User: The target is phosphoglycerate mutase-like protein 1, from rosids.

Target sequence: MGSLISLAPAQPQRYQSVVVMRHGERMDNFVESWLSKAARPWDPPLFDDGHSRSFRTGMELRTQLGYPIHRVIVSPFLRCVETASEVASALCAIDENSDAASIEYGLCEMFNNVAIRTPPENKDQWGFKLPEIQSKLQAGTVDPEYEPVFQKLPKWGETSSDARARYERVIHALADKYPSENLLLITHGEGLRATVSTFLNGTKIRKVEYCAYVKLQRQVTPKEDNTFTAGKFDVVSHHGYLLRNDDA

Starting minibinder: MSQPEKIIEKLLKAPNAQEIVDNAIGDSYDDIPFWEEVVELLKSEPKSPKVELIIDVLEDIIEEAKKDQ

Predicted starting complex, target first:
């Protein structure tokens, strides 16, 4: 089945949208006994409300965007994968049965003791198993040609600046890799914060909700040699967070 | 209610250290003066294991944020 993402004739310029979203409610924050029993406490699934919110957020995106999402790229953490599954399910009312979903290590949580309070003893043993993770994303939707931007998990001890650089690089690399596609990137609160800071002149945010997201947009102009040029990303809208103003 | 007082109410309801982190990261991870004010207000609260846990987590956040300065 040929999937020609860009069937439209070449145009002088087009817009590319990238939506960056935080995962939904995580089990360990709502069910205290889950943490004490977990073999992998750093990798909780969604809580029931997280499933509901993720699906509802996907329905809102479907009705509000005015354009399709062509590709979903997600952190390997189970809560992000389950968020992606719920959002993609809501988006599937669009004619495509394939929200091609790909696992990207560049979208991982910040890898330090602040963001991950219960890491494994051996920092080489996080236990992510790709076949198991991919089974949560609907059978038959994996893009076999996807080449990840980051081949490995982040190294333990990442600073906030390290994580920001990783998120900036992965967002630009994915956008440049698929310049004719609109992307949904599912990540963590630090990923959302880093995105807003990067693309809105260091702006800080607060009251970040589960499934909060920011929409980035840039102009893309195809060139005759199968390359393209692109403008800078603008933040064009958001949901689920407030800007941190100095007007207290 | 001030923003520091609002976040303190939210943090007092958190069931564990990870949710304290999630709330702090969601609000102001890198705003060191803000979190220092929150810590000072918490030190004026009656001592409890919960208040001590919150202070410990926030002091870790402050120290990590200082590494980026």
């Amino acid at each position: 089945m040929g999937s020609l993402i860009s069937l439209a004739p070449a145009q002088p310029q087009r817009y590319q949208s990238v939506v960056v979203m935080r995962h939904g409610e995580r089990m360990d924050n709502f069910v205290e006994s889950w943490l004490s029993k977990a073999a992998r406490p750093w990798d909780p699934p969604l809580f029931d409300d997280g499933h509901s919110r993720s699906f509802r957020t996907g329905m809102e995106l479907r009705t509000q965007l005015g354009y399709p999402i062509h590709r979903v790229i997600v952190s390997p953490f189970l809560r992000c994968v389950e968020t992606a599954s719920e959002v993609a399910s809501a988006l599937c009312a669009i004619d495509e049965n394939s929200d091609a979903a790909s696992i990207e290590y560049g979208l991982c949580e910040m890898f330090n003791n602040v963001a991950i309070r219960t890491p494994p003893e051996n920092k080489d043993q996080w236990g992510f198993k790709l076949p198991e993770i991919q089974s949560k994303l609907q059978a038959g939707t994996v893009d076999p040609e996807y080449e990840p931007v980051f081949q490995k998990l982040p190294k333990w001890g990442e600073t906030s600046s390290d994580a920001r650089a990783r998120y900036e690089r992965v967002i630009h690399a994915l956008a440049d890799k698929y310049p004719s596609e609109n992307l949904l990137l599912i990540t963590h609160g630090e990923g959302l914060r880093a995105t807003v800071s990067t693309f809105l002149n260091g702006t800080k945010i607060r009251k970040v909700e589960y499934c909060a997201y920011v929409k980035l947009q840039r102009q893309v102009t195809p060139k005759e040699d199968n390359t393209f040029t692109a403008g800078k990303f603008d933040v064009v809208s958001h949901h689920g967070y407030l800007l941190r103003n100095d007007d207290a | 209610m001030s923003q520091p007082e609002k976040i303190i109410e939210k943090l007092l309801k958190a069931p564990n250290a990870q949710e304290i982190v999630d709330n702090a990261i969601g609000d102001s991870y890198d705003d060191i003066p803000f979190w220092e004010e929150v810590v000072e207000l918490l030190k004026s609260e009656p001592k409890s294991p919960k208040v001590e846990l919150i202070i410990d987590v926030l002091e870790d956040i402050i120290e990590e944020a200082k590494k980026d300065q």

Advisor: All structures and binding effects discussed here are computed predictions, not measurements.

User: Binder loop residue Asp31 only grazes target Arg244. Is aspartate 31 to methionine an improvement or a regression?

Advisor: A predicted regression, so the starting sequence remains the working design. The mutant has no reliable bound structure. Losing a negative charge near the arginine may be the cost.

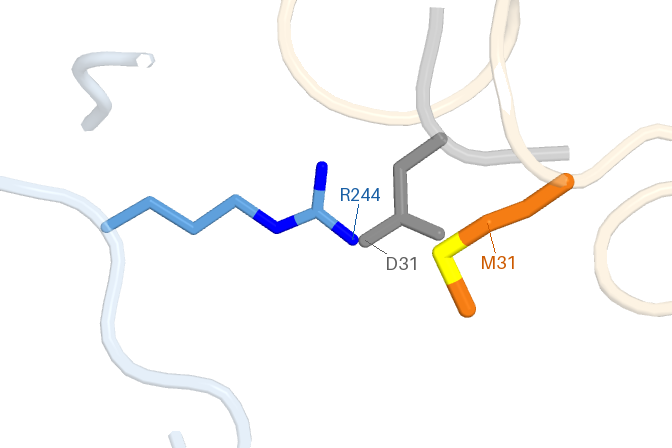
Aspartate 31 to methionine, with the old side chain gray, the new one orange and target Arg244 blue. These views use one predicted model apiece and draw its polar contacts as dashes; the text goes by what most predictions agree on, which may be fewer bonds.

User: Gly26, in binder helix 2, forms backbone-to-backbone hydrogen bonds with target Lys207 and Val208. Does glycine 26 to isoleucine outperform the working design?

Advisor: No, it is predicted to underperform, and its placement is uncertain. A branched side chain probably keeps the backbones from approaching so closely.

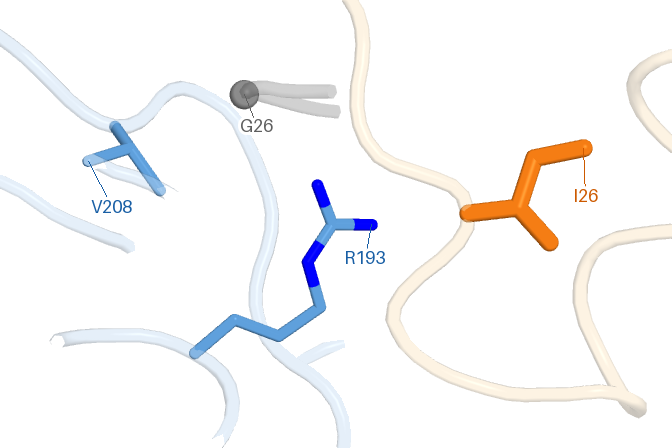
Glycine 26 to isoleucine, overlaid on the earlier pose near target Arg193 and Val208.

User: Gln18, also in helix 2, lies against target Arg26 and Arg117 and hydrogen-bonds to the backbone of Ala115 and Arg117. Is glutamine 18 to methionine tolerated without loss of affinity?

Advisor: No, predicted affinity drops, and no dependable pose emerges. Methionine is similar in length but lacks the amide, suggesting that those hydrogen bonds matter.

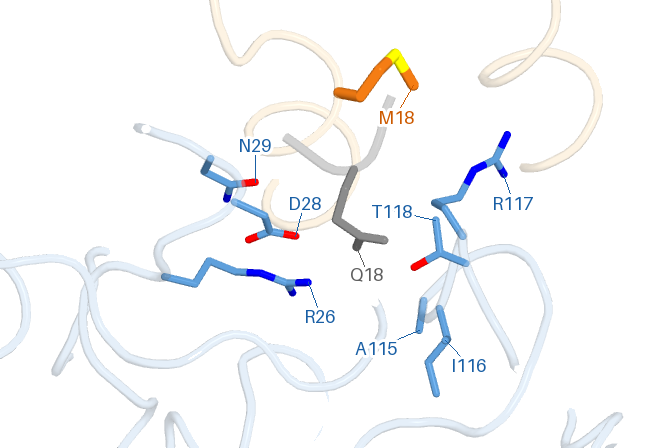
Glutamine 18 to methionine, overlaid on the earlier pose near target Arg26, Ala115 and Arg117.

User: Val57, in binder helix 4, just brushes target Arg117. True or false: valine 57 to glutamate leaves binding about equal?

Advisor: False; the mutant is predicted to bind worse. Glutamate near arginine looks attractive, but no trustworthy complex results, and the contacts do not explain the loss.

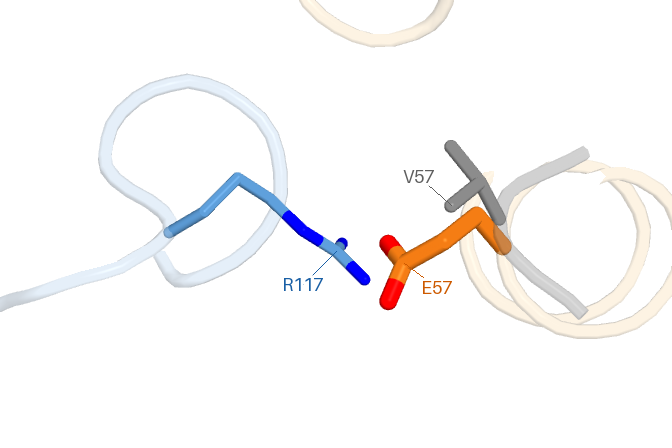
Valine 57 to glutamate, overlaid on the earlier pose near target Arg117.

User: Asp68, in binder helix 4, rests on target Ser160 and hydrogen-bonds to it and Ser161. Is aspartate 68 to histidine an improvement?

Advisor: No, predicted binding is on par, and aspartate stays. His68 touches both serines and still hydrogen-bonds to Ser161, so it probably fills a similar role. Elsewhere, binder Gln3 gains a hydrogen bond to target Arg206, while binder Glu64 loses one to target Asn112.

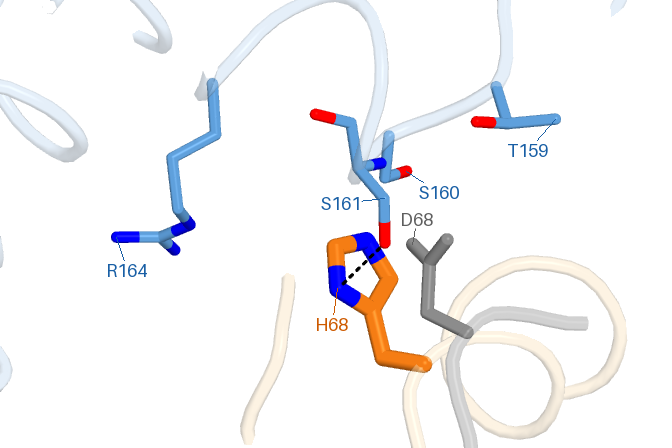
Aspartate 68 to histidine, beside target Ser160, Ser161 and Arg164.

User: Glu19, in binder helix 2, leans on target Asn29. Should glutamate 19 to isoleucine be considered a downgrade?

Advisor: No, it is a large predicted upgrade and joins the working design. Ile19 nestles against target Arg26, Asp28 and Asn29. Binder Val21 also gains contact with target Ala115, although binder Gln18 stops touching target Arg26. Isoleucine likely fits this patch more snugly while removing a negative charge near target Asp28.

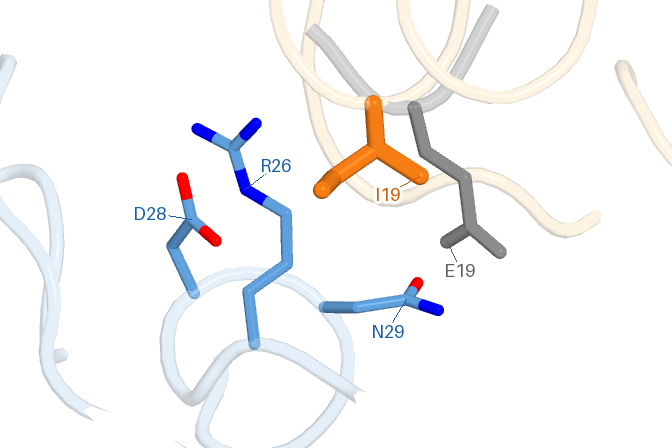
Glutamate 19 to isoleucine, beside target Arg26, Asp28 and Asn29.

User: Asp60, in binder helix 4, forms a salt bridge with target Arg117. Is aspartate 60 to tryptophan an improvement or a regression from the new working design?

Advisor: A large predicted regression. Trp60 lies against target Asn113 and Val114, but the salt bridge is gone, and the added packing apparently cannot replace it.

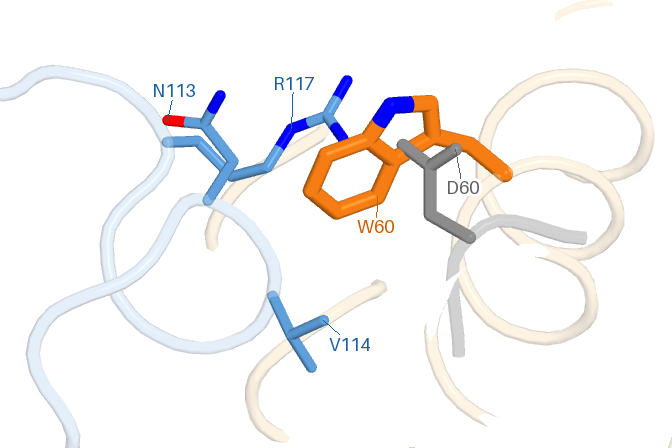
Aspartate 60 to tryptophan, beside target Asn113, Val114 and Arg117.

User: Asp22, in binder helix 2, forms salt bridges with target Arg22 and Arg26 and a hydrogen bond with Tyr210. Does aspartate 22 to glutamate outperform the working design?

Advisor: No, it is predicted to underperform badly, with no convincing bound arrangement. The charge is unchanged, so the extra length probably misplaces the carboxylate among its partners.

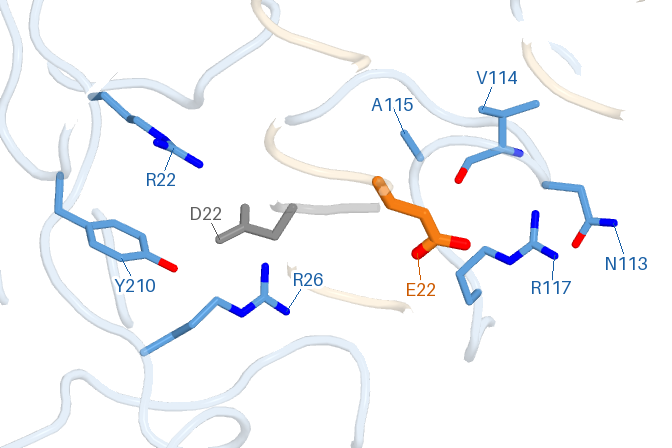
Aspartate 22 to glutamate, overlaid on the earlier pose near target Arg22, Arg26 and Tyr210.

User: Starting from those same contacts, is aspartate 22 to alanine tolerated?

Advisor: No, predicted affinity falls sharply, and again the binder cannot be placed reliably. Alanine cannot form salt bridges. Together with the glutamate mutant, this suggests the site needs both aspartate's charge and its short reach.

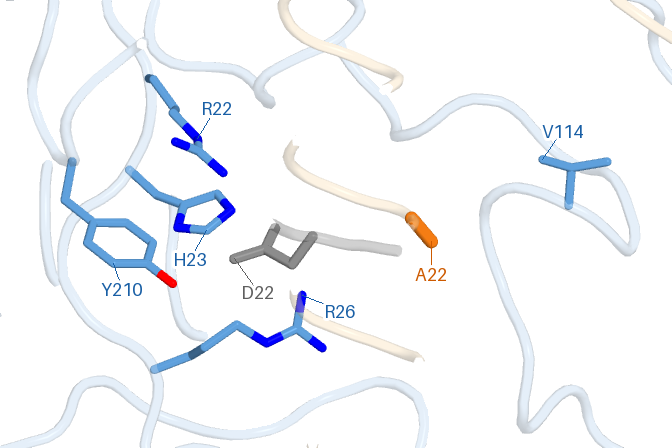
Aspartate 22 to alanine, overlaid on the earlier pose near target Arg22, Arg26 and Tyr210.

User: Binder loop residue Asn16 hydrogen-bonds to the backbone of target Asp28 and touches Leu35. True or false: asparagine 16 to tryptophan binds about as well as the working design?

Advisor: False; computed binding is far worse, and the pose is unresolved. The bulky ring probably cannot fit where the small amide reaches the target backbone.

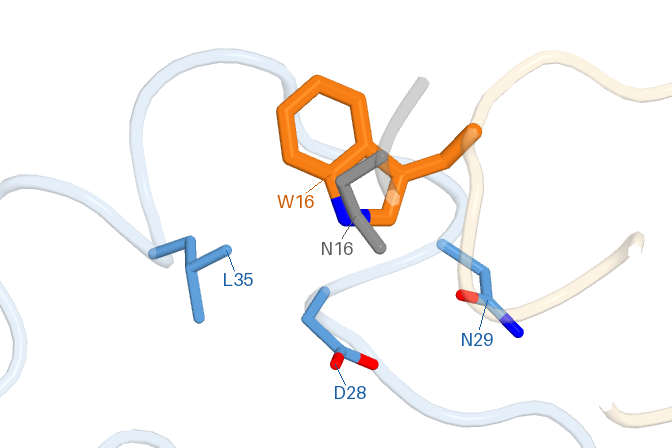
Asparagine 16 to tryptophan, beside target Asp28, Asn29 and Leu35.

User: Ser28, in binder helix 2, makes only glancing contact with target Arg193 and Arg206. Is serine 28 to isoleucine an improvement?

Advisor: No, it is a predicted step backward. Ile28 finds no lasting partner and the binder shifts, with its Asn16 hydrogen bond moving from target Asp28 to Asn29. The mutation seems to disturb the fit without adding a contact of its own.

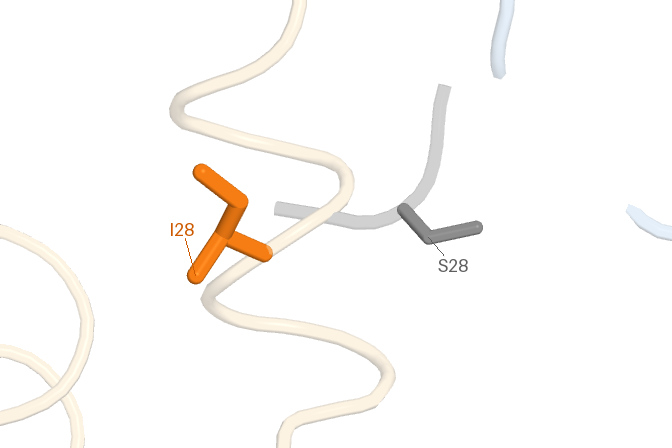
Serine 28 to isoleucine, with the old binder overlaid on the new pose and no target residue close enough to draw.

User: Back at the binder's salt bridge to target Arg117, is aspartate 60 to serine a downgrade?

Advisor: Yes, a severe predicted downgrade. Ser60 scarcely reaches target Val114 and Arg117. Since a small replacement suffers as a bulky one does, the missing charge is the likelier cause.

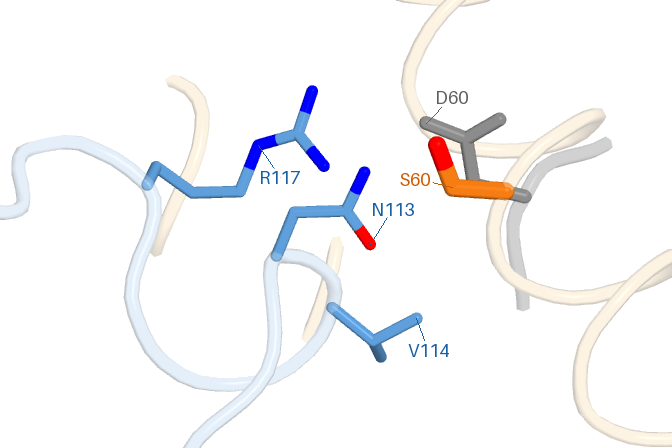
Aspartate 60 to serine, beside target Asn113, Val114 and Arg117.

User: Ile25, in binder helix 2, sits against target Gly189, and its backbone hydrogen-bonds to target Arg193. Is isoleucine 25 to glutamate an improvement or a regression?

Advisor: Neither; it is predicted to perform on par, so isoleucine stays. Glu25 lands near the like-charged target Glu109, and the contacts do not explain why this carries no clear penalty.

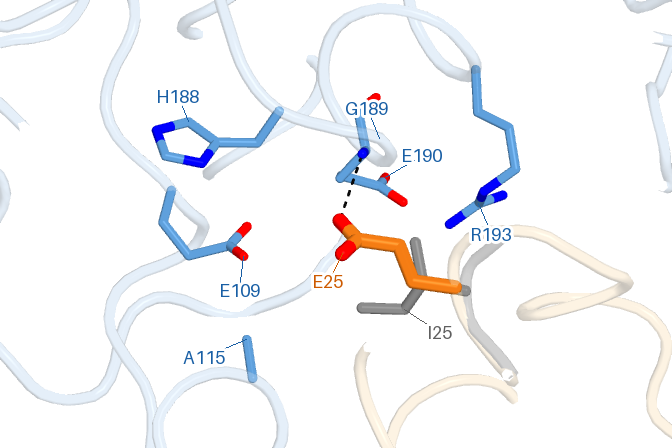
Isoleucine 25 to glutamate, beside target Glu109, Gly189 and Arg193.

User: Binder Ser28 still just skims target Arg193 and Arg206. Does serine 28 to tyrosine outperform the working design?

Advisor: Yes, it is predicted to outperform, and the mutation is kept. Tyr28 lies against target Arg206 and Arg244, although some polar contacts disappear, including the salt bridge from binder Asp30 to target Arg164. Aromatic rings pair well with arginine's flat end, and tyrosine probably spans a gap that isoleucine cannot.

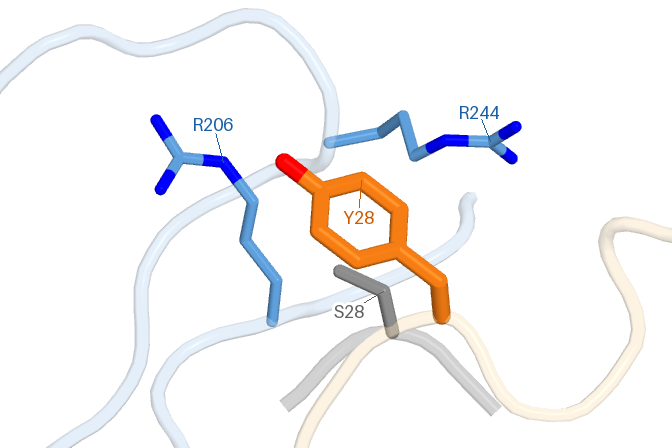
Serine 28 to tyrosine, beside target Arg206 and Arg244.

User: In this working design, Asp60 still pairs with target Arg117. Is aspartate 60 to threonine tolerated without loss of affinity?

Advisor: No, the predicted loss is large. Thr60 touches target Asn113 and Val114 and hydrogen-bonds to Arg117, while binder Asp56 picks up a salt bridge to that arginine. Neither appears to substitute for a negative charge at position 60 itself.

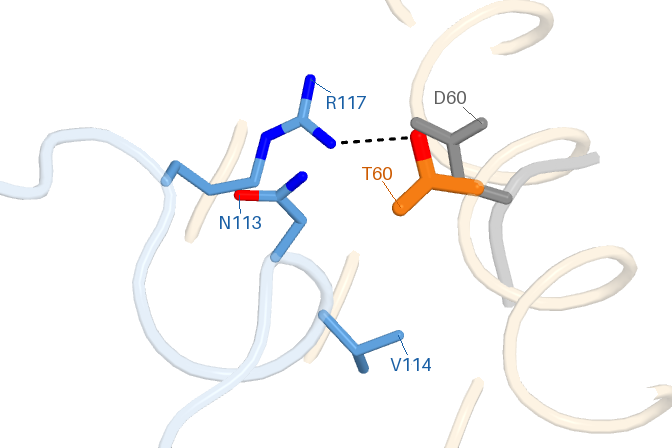
Aspartate 60 to threonine, beside target Asn113, Val114 and Arg117.

User: Which design is best overall, and what does this target want from a binder?

Advisor: The best combines glutamate 19 to isoleucine with serine 28 to tyrosine. It is predicted to bind far better than the start, with a confidently modelled interface.

Final sequence: MSQPEKIIEKLLKAPNAQIIVDNAIGDYYDDIPFWEEVVELLKSEPKSPKVELIIDVLEDIIEEAKKDQ

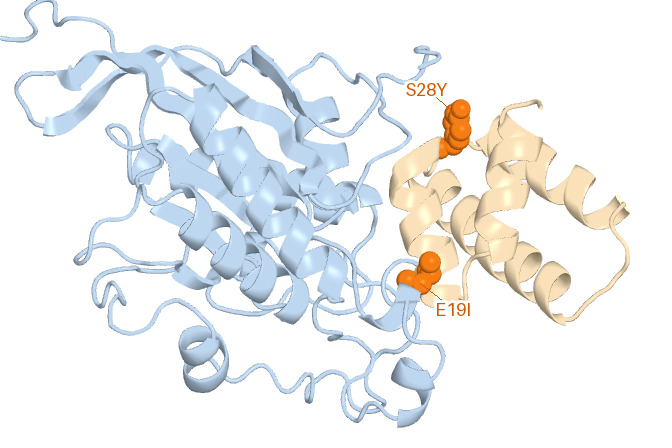
The final complex, with the target pale blue, the binder pale orange and the mutated side chains, Ile19 and Tyr28, as orange spheres.

The predictions favor precisely placed acids against this arginine-rich surface: binder Asp22 for target Arg22 and Arg26, and binder Asp60 for target Arg117. They also favor hydrogen bonds to the target backbone, made by the amides of binder Asn16 and Gln18 and the unobstructed backbone of Gly26. Around these anchors, they prefer a branched hydrophobic side chain at binder position 19 and an aromatic one at 28 that reaches target Arg206 and Arg244. Binder positions 25 and 68 look more forgiving, though each judgment rests on one mutant.

In the binder, the predictions argue against neutralizing Asp22 or Asp60, lengthening Asp22, adding bulk at 16 or 26, placing isoleucine at 28, or using methionine at 18 or 31. Nor does an acid help just because an arginine is near, as glutamate at 57 illustrates.